Nanobody mutations at a helical face of a Sphingomonadales attachment protein

A tryptophan, set in a helix just beyond a run of alanines, was the most distinctive residue of the site on this Sphingomonadales attachment protein. The binder was a nanobody, numbered sequentially along its chain. All structures and binding effects described here were computed, and none was measured.

Target: MKISDNTHVAVIDGERFVWLRNSGTEADPQLEAVDTPEMDGTNRSQGGQRHSITSGEPAGNDLDEAAHVAAVAEWLNHQAKTNKIENLIVVADKRSLGELRRHYHVELEQRLVGEIGKEMTNQSLGDITAAIAAA

Starting nanobody: QVQLQESGGGLVQAGGSLRLSCAGSGRTSDIAIVAWFRQAPGKEREFVSSIILSTDYIVYRDSVKGRFTIARDNAANAVYLQMNSLKPEDTAVYYCAAFVPSRFPYYWGQGTQVTVSS

Here is the predicted structure of the unmutated complex.
């Protein structure tokens, strides 16, 4: 699959979200991390809940993961509705991808150029680039 | 920019009921998802229930299905958690959390204690 210039890549699993953009070309893609004000710890710096509150017993992990994935989908929908995404590729494990699809807004669907059912949030940017190219 | 306050916690006997409320202030019109979590002493925080406000899509933890109900109260600008048939294992601090799509991750309330005596 080709990665055009200025394409965004969302790498998602049940616990993490990695937001990337191709700052290179289609012929020589260069994925780089894209930050948002919320991702740089703004909520933590306002005196909110910084305490070590951790999730419960593993038997409930899918429900916690569903809440995370729904939040990522709603964030992506917002980016699409505000014209901050030109083209989008989603890379997610198959469970997360199925959950994401439940929540896609039509504006996000119109910008979606590809989906890859692989868990890659722990992989290097180079490995993610290669996986997209091979798909 | 979003602040959440839980209320309605307290002490109740097993089999009893409580209704928790999560009231929002600030820019609450931007909230997309409201969720309830709980943390018992010495345990990890766990998901309880969530609602997507645009679609009313609801998820419950299996152990609370049929006993707990999440719902929104638009007139009060709040989300509540109705907890019925309470068990001692439901004893925890209950937190509400809100997701605003322009700001990631969730905003958290301060928590409200629920204690279920046998």
């Amino acid at each position: 699959m080709k990665i055009s210039d200025n394409t965004h890549v969302a790498v998602i699993d049940g616990e993490r979200f990695v937001w990337l953009r191709n700052s290179g070309t289609e012929a020589d893609p260069q994925l780089e991390a894209v930050d948002t004000p919320e991702m740089d710890g703004t909520n933590r710096s306002q005196g909110g809940q910084r305490h070590s509150i951790t999730s419960g017993e593993p038997a409930g992990n899918d429900l916690d993961e569903a809440a995370h994935v729904a939040a990522v989908a709603e964030w992506l929908n917002h980016q699409a509705k505000t014209n901050k995404i030109e083209n989008l590729i989603v890379v997610a494990d198959k469970r997360s991808l199925g959950e994401l699809r439940r929540h896609y807004h039509v504006e996000l669907e119109q910008r979606l150029v590809g989906e890859i059912g692989k868990e890659m949030t722990n992989q290097s940017l180079g490995d993610i680039t290669a996986a997209i190219a091979a798909a | 920019q979003v602040q959440l306050q839980e209320s309605g916690g307290g002490l109740v006997q097993a089999g009893g009921s409580l209704r928790l409320s999560c009231a929002g202030s600030g820019r609450t019109s931007d909230i997309a998802i409201v969720a309830w979590f709980r943390q018992a002493p010495g345990k990890e925080r766990e998901f309880v229930s969530s609602i997507i406000l645009s679609t009313d899509y609801i998820v419950y933890r299996d152990s609370v299905k049929g006993r707990f109900t999440i719902a929104r109260d638009n007139a009060a600008n709040a989300v509540y958690l109705q907890m019925n048939s309470l068990k001692p294992e439901d004893t925890a601090v209950y937190y509400c959390a809100a997701f605003v799509p322009s700001r990631f991750p969730y905003y958290w309330g301060q928590g409200t204690q629920v204690t279920v005596s046998s």

Each round mutated the parent sequence, the best design up to that point. Initially, the binder's CDR3 loop lay against target F17, A71, W75 and H78, and its framework F47 against L63, D64 and A67.

In round 1, the CDR3 mutation Y106D came out behind in the prediction. The tyrosine had only grazed target N43 and A71, and the variant could not be placed reliably. A charge near the alanine-rich helix may have been unfavorable.

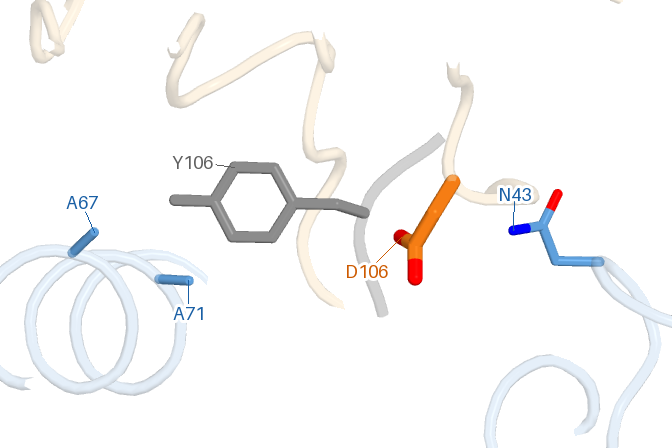
Y106D overlaid on the parent pose near target N43, A67 and A71 (old side chain gray, new orange, target blue). Only one of the repeated predictions is pictured each time, with dashes for its possible hydrogen bonds; the text goes by what most predictions agree on, which may be fewer bonds.

Round 2, I33T/S54Y, was predicted to diminish binding sharply. In CDR1, I33 had rested on target A70, A71 and E74, while S54 in CDR2 had brushed E74. No dependable pose emerged, and lost nonpolar surface or added bulk could each have been responsible.

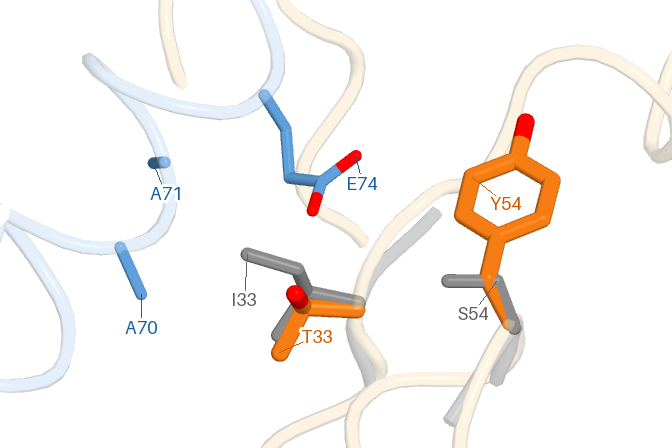
I33T/S54Y overlaid on the parent pose near target A70, A71 and E74.

Predicted affinity fell with F99L/F104L in round 3. These CDR3 rings had covered target A71 (F99) and F17 and W75 (F104). The smaller leucines may have filled that surface less well, but their placement was uncertain.

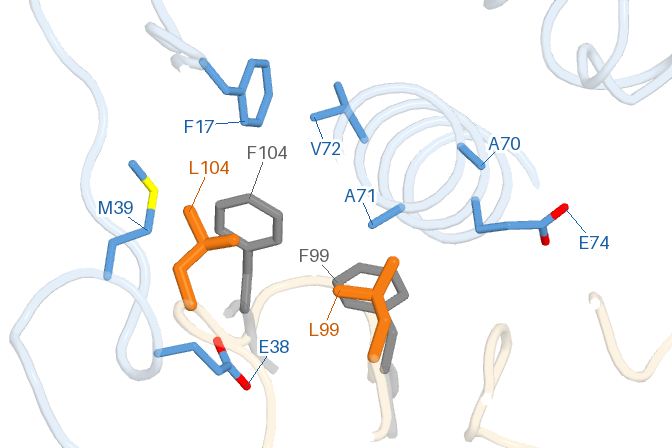
F99L/F104L overlaid on the parent pose near target F17, A71 and V72.

Round 4, F99M/P105R, was predicted to boost binding greatly and became the parent sequence. M99 kept the contact with target A71, and R105 skimmed D40 where proline had skimmed E38. The binder shifted, bringing P101 onto target E74 and F104 onto T36, while I33 left A71, Y57 left H103 and R103 loosened from E38. A flexible methionine and a positive charge near acidic residues may both have helped, but neither was tested alone.

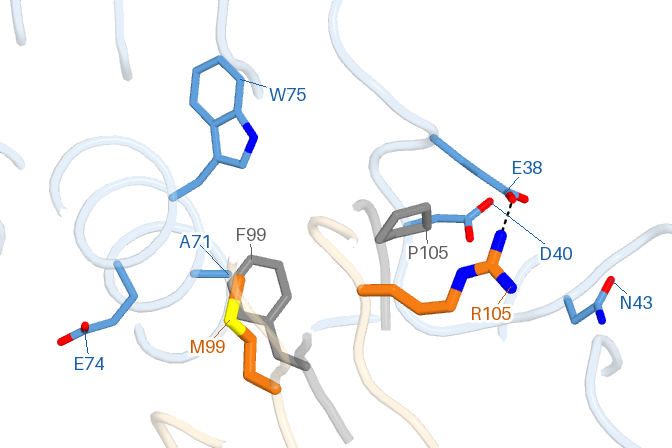
F99M/P105R with target E38, D40 and A71.

Y106W came out ahead in the prediction in round 5 and was carried forward. By then Y106 lay against target L63, A67 and A71, hydrogen-bonding to the A67 backbone. Tryptophan gave up that bond and L63 but reached I53, suggesting that a broad ring mattered more than the hydroxyl. Binder Y57 regained target H103, and F104 left T36.

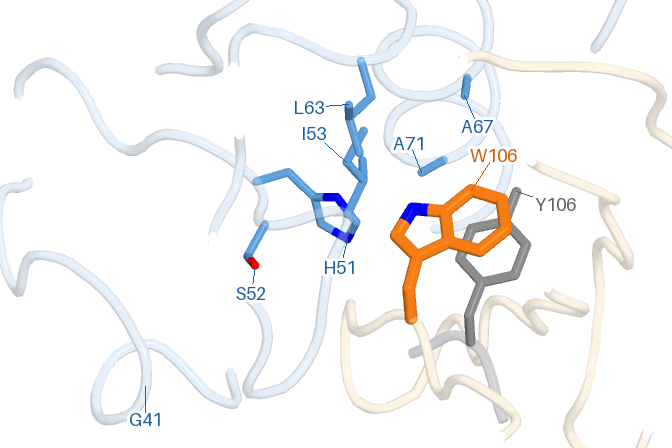
Y106W with target I53, L63, A67 and A71.

In round 6, F104L alone was predicted to be harmful. Leucine retained target F17 and W75 and picked up I53, but lost A71 and V72, and binder P101 slipped off H78. The phenyl ring probably spanned this hydrophobic patch more completely.

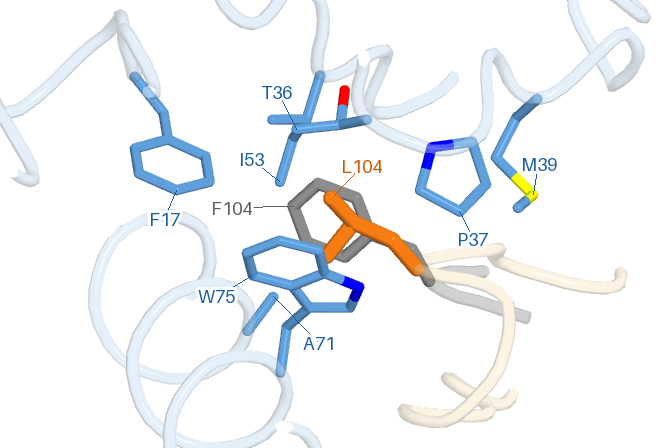
F104L with target F17, I53, A71 and W75.

Round 7, Y57E/F104L/R105N, came out far behind in the prediction. In CDR2, Y57 had packed against target R102 and H103 and hydrogen-bonded to R102, while R105 had grazed D40 and G41. The variant had no reliable pose, and because it included the unfavorable F104L, the other mutations could not be judged separately.

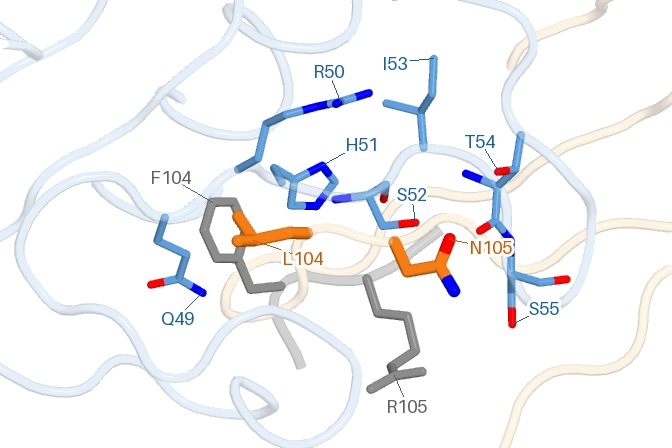
F104L and R105N overlaid on the parent pose near target H51, S52 and I53.

With S29D/R105T/W106L in round 8, predicted affinity fell. Position 29 in CDR1 made no lasting contact before or after, and T105 settled against target D40. L106 touched M39 instead of I53, A67 and A71, so losing the ring's coverage was a plausible cause, though not an isolated one.

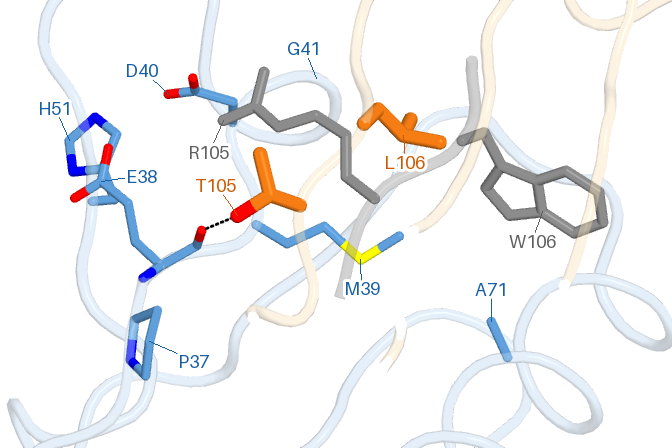
R105T and W106L with target M39, D40 and A71.

W106H, in round 9, was predicted to be very harmful. The packing on target I53, A67 and A71 gave way to an uncertain pose. Although aromatic, histidine was probably too small and polar for this surface.

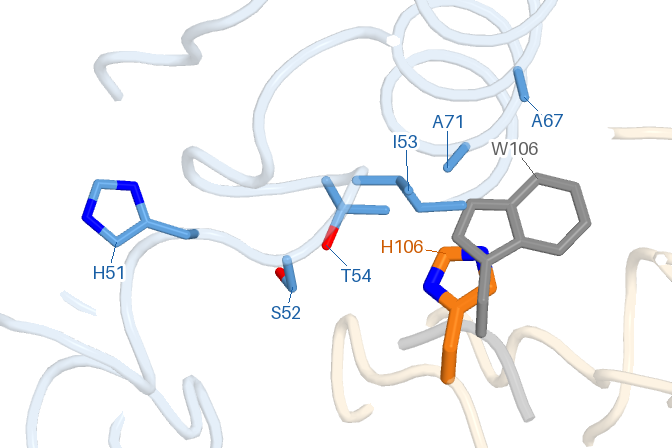
W106H with target I53, A67 and A71.

Round 10 introduced R103I in CDR3, which was predicted to be harmless but brought no gain, so it was not retained. Arginine had only brushed target P37 and E38, and isoleucine brushed P37. This peripheral side chain appeared to contribute little.

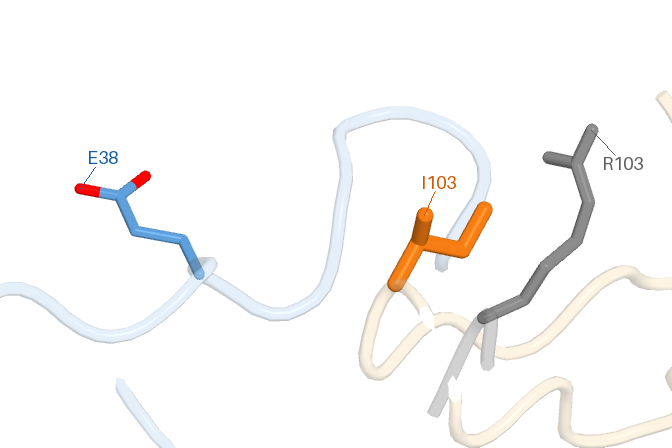
R103I with target E38.

Predicted affinity dropped steeply for S102I/R103T/W106F in round 11. Binder S102 had lain against target H78, R103 near P37 and E38, and W106 on I53, A67 and A71. The variant could not be positioned with confidence. Either the smaller ring at 106 or the branched side chain at 102 might have disturbed the fit.

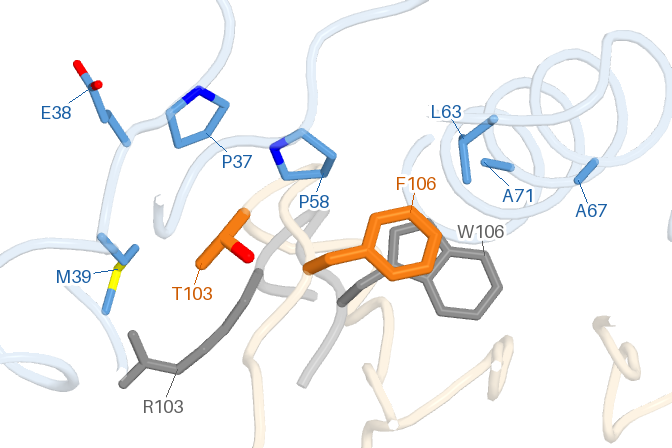
R103T and W106F with target P37, E38, A67 and A71.

In round 12, R105G was predicted to diminish binding severely. Marginal contacts with target D40 and G41 were exchanged for marginal ones with M39 and H51, which did not explain so large a loss. Glycine may have loosened CDR3 or removed a longer-range attraction to acidic residues.

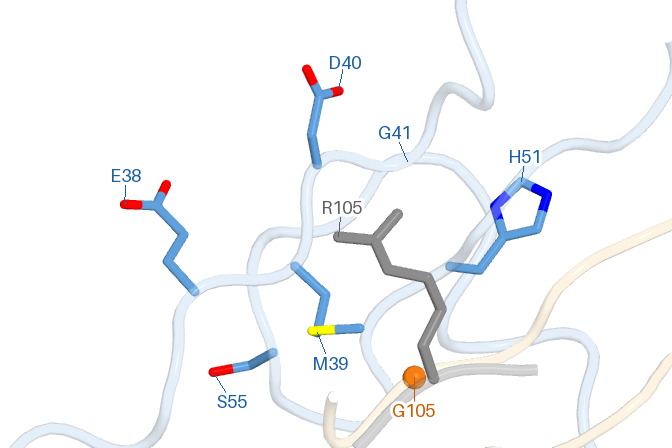
R105G with target M39, D40, G41 and H51.

Y57Q/R103L/F104W finished well behind in the prediction in round 13. Q57 hydrogen-bonded to target H103 but lost the tyrosine's packing and its bond to R102, while L103 grazed E38. W104 kept the phenylalanine's partners and added M39. The loss at 57 or crowding at 104 could have outweighed that extra contact.

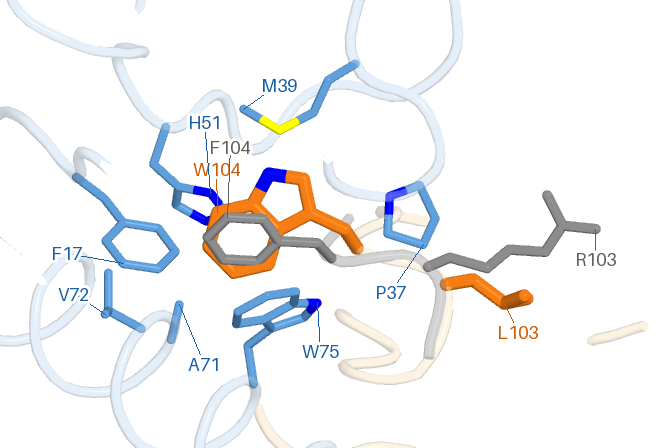
R103L and F104W with target F17, M39, V72 and W75.

Round 14, I52V/S102D/R103G, was predicted to be helpful and became the parent sequence. In CDR2, V52 touched target E74 where isoleucine had touched H103. D102 stayed against target H78, a potentially favorable partner for a carboxylate, and G103 made no lasting contact. As the binder shifted, Y57 moved its hydrogen bond from target R102 to E99 and V59 met D64 and A66, while P101 left E74 and W106 left A71. No single mutation could be credited.

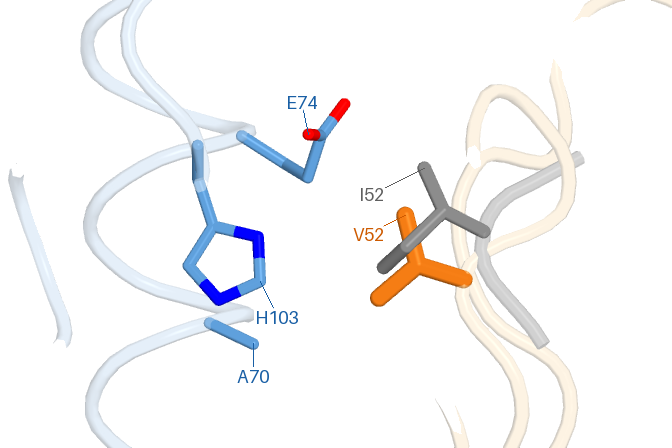
I52V with target A70, E74 and H103.

Predicted affinity fell sharply with M99S in round 15. Methionine had packed on target A71, which serine scarcely reached. Binder F104 gained target M39, but V59 lost D64. A short polar side chain probably left the helix poorly covered.

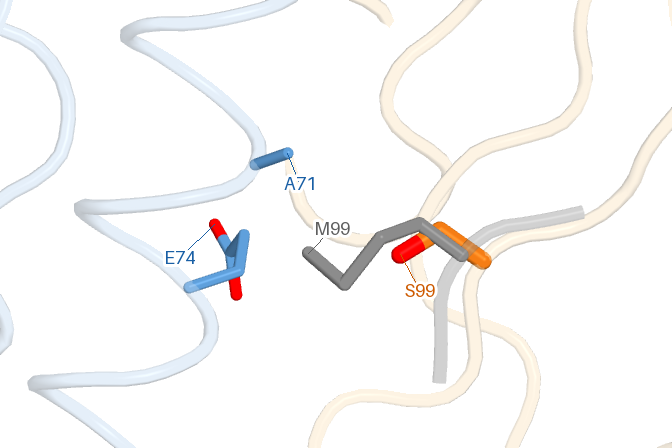
M99S with target A71 and E74.

The best design overall came from round 14 and carried I52V/F99M/S102D/R103G/P105R/Y106W. It stood far ahead of the starting nanobody in the prediction, with a confidently modelled interface.

Final nanobody: QVQLQESGGGLVQAGGSLRLSCAGSGRTSDIAIVAWFRQAPGKEREFVSSIVLSTDYIVYRDSVKGRFTIARDNAANAVYLQMNSLKPEDTAVYYCAAMVPDGFRWYWGQGTQVTVSS

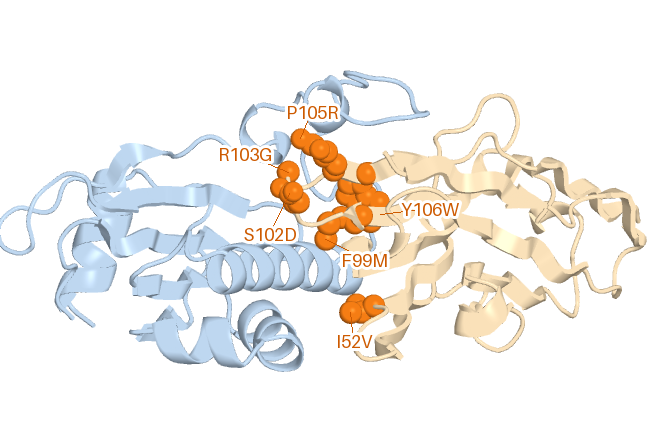
The final complex, with the target pale blue, the binder pale orange and mutated side chains as orange spheres.

Overall, the predictions favored nonpolar coverage of the target's alanine-rich helix and the patch beside W75. That meant phenylalanine at binder position 104 against target F17, A71, V72 and W75, a long nonpolar methionine at 99 against A71, and tryptophan at 106, which ended against L63. Arginine was preferred at 105 despite its light contacts, whereas 103 tolerated substitution.

Other supporting residues were never varied alone. Binder I33 covered target A70, A71 and E74, V52 met E74, Y57 engaged E99, R102 and H103, and P101 and D102 met H78. Framework F37 and F47 lay on target L63, and R45 formed a salt bridge with D62. The predictions argued against small or polar side chains at binder positions 99 and 106, leucine at 104 and glycine at 105.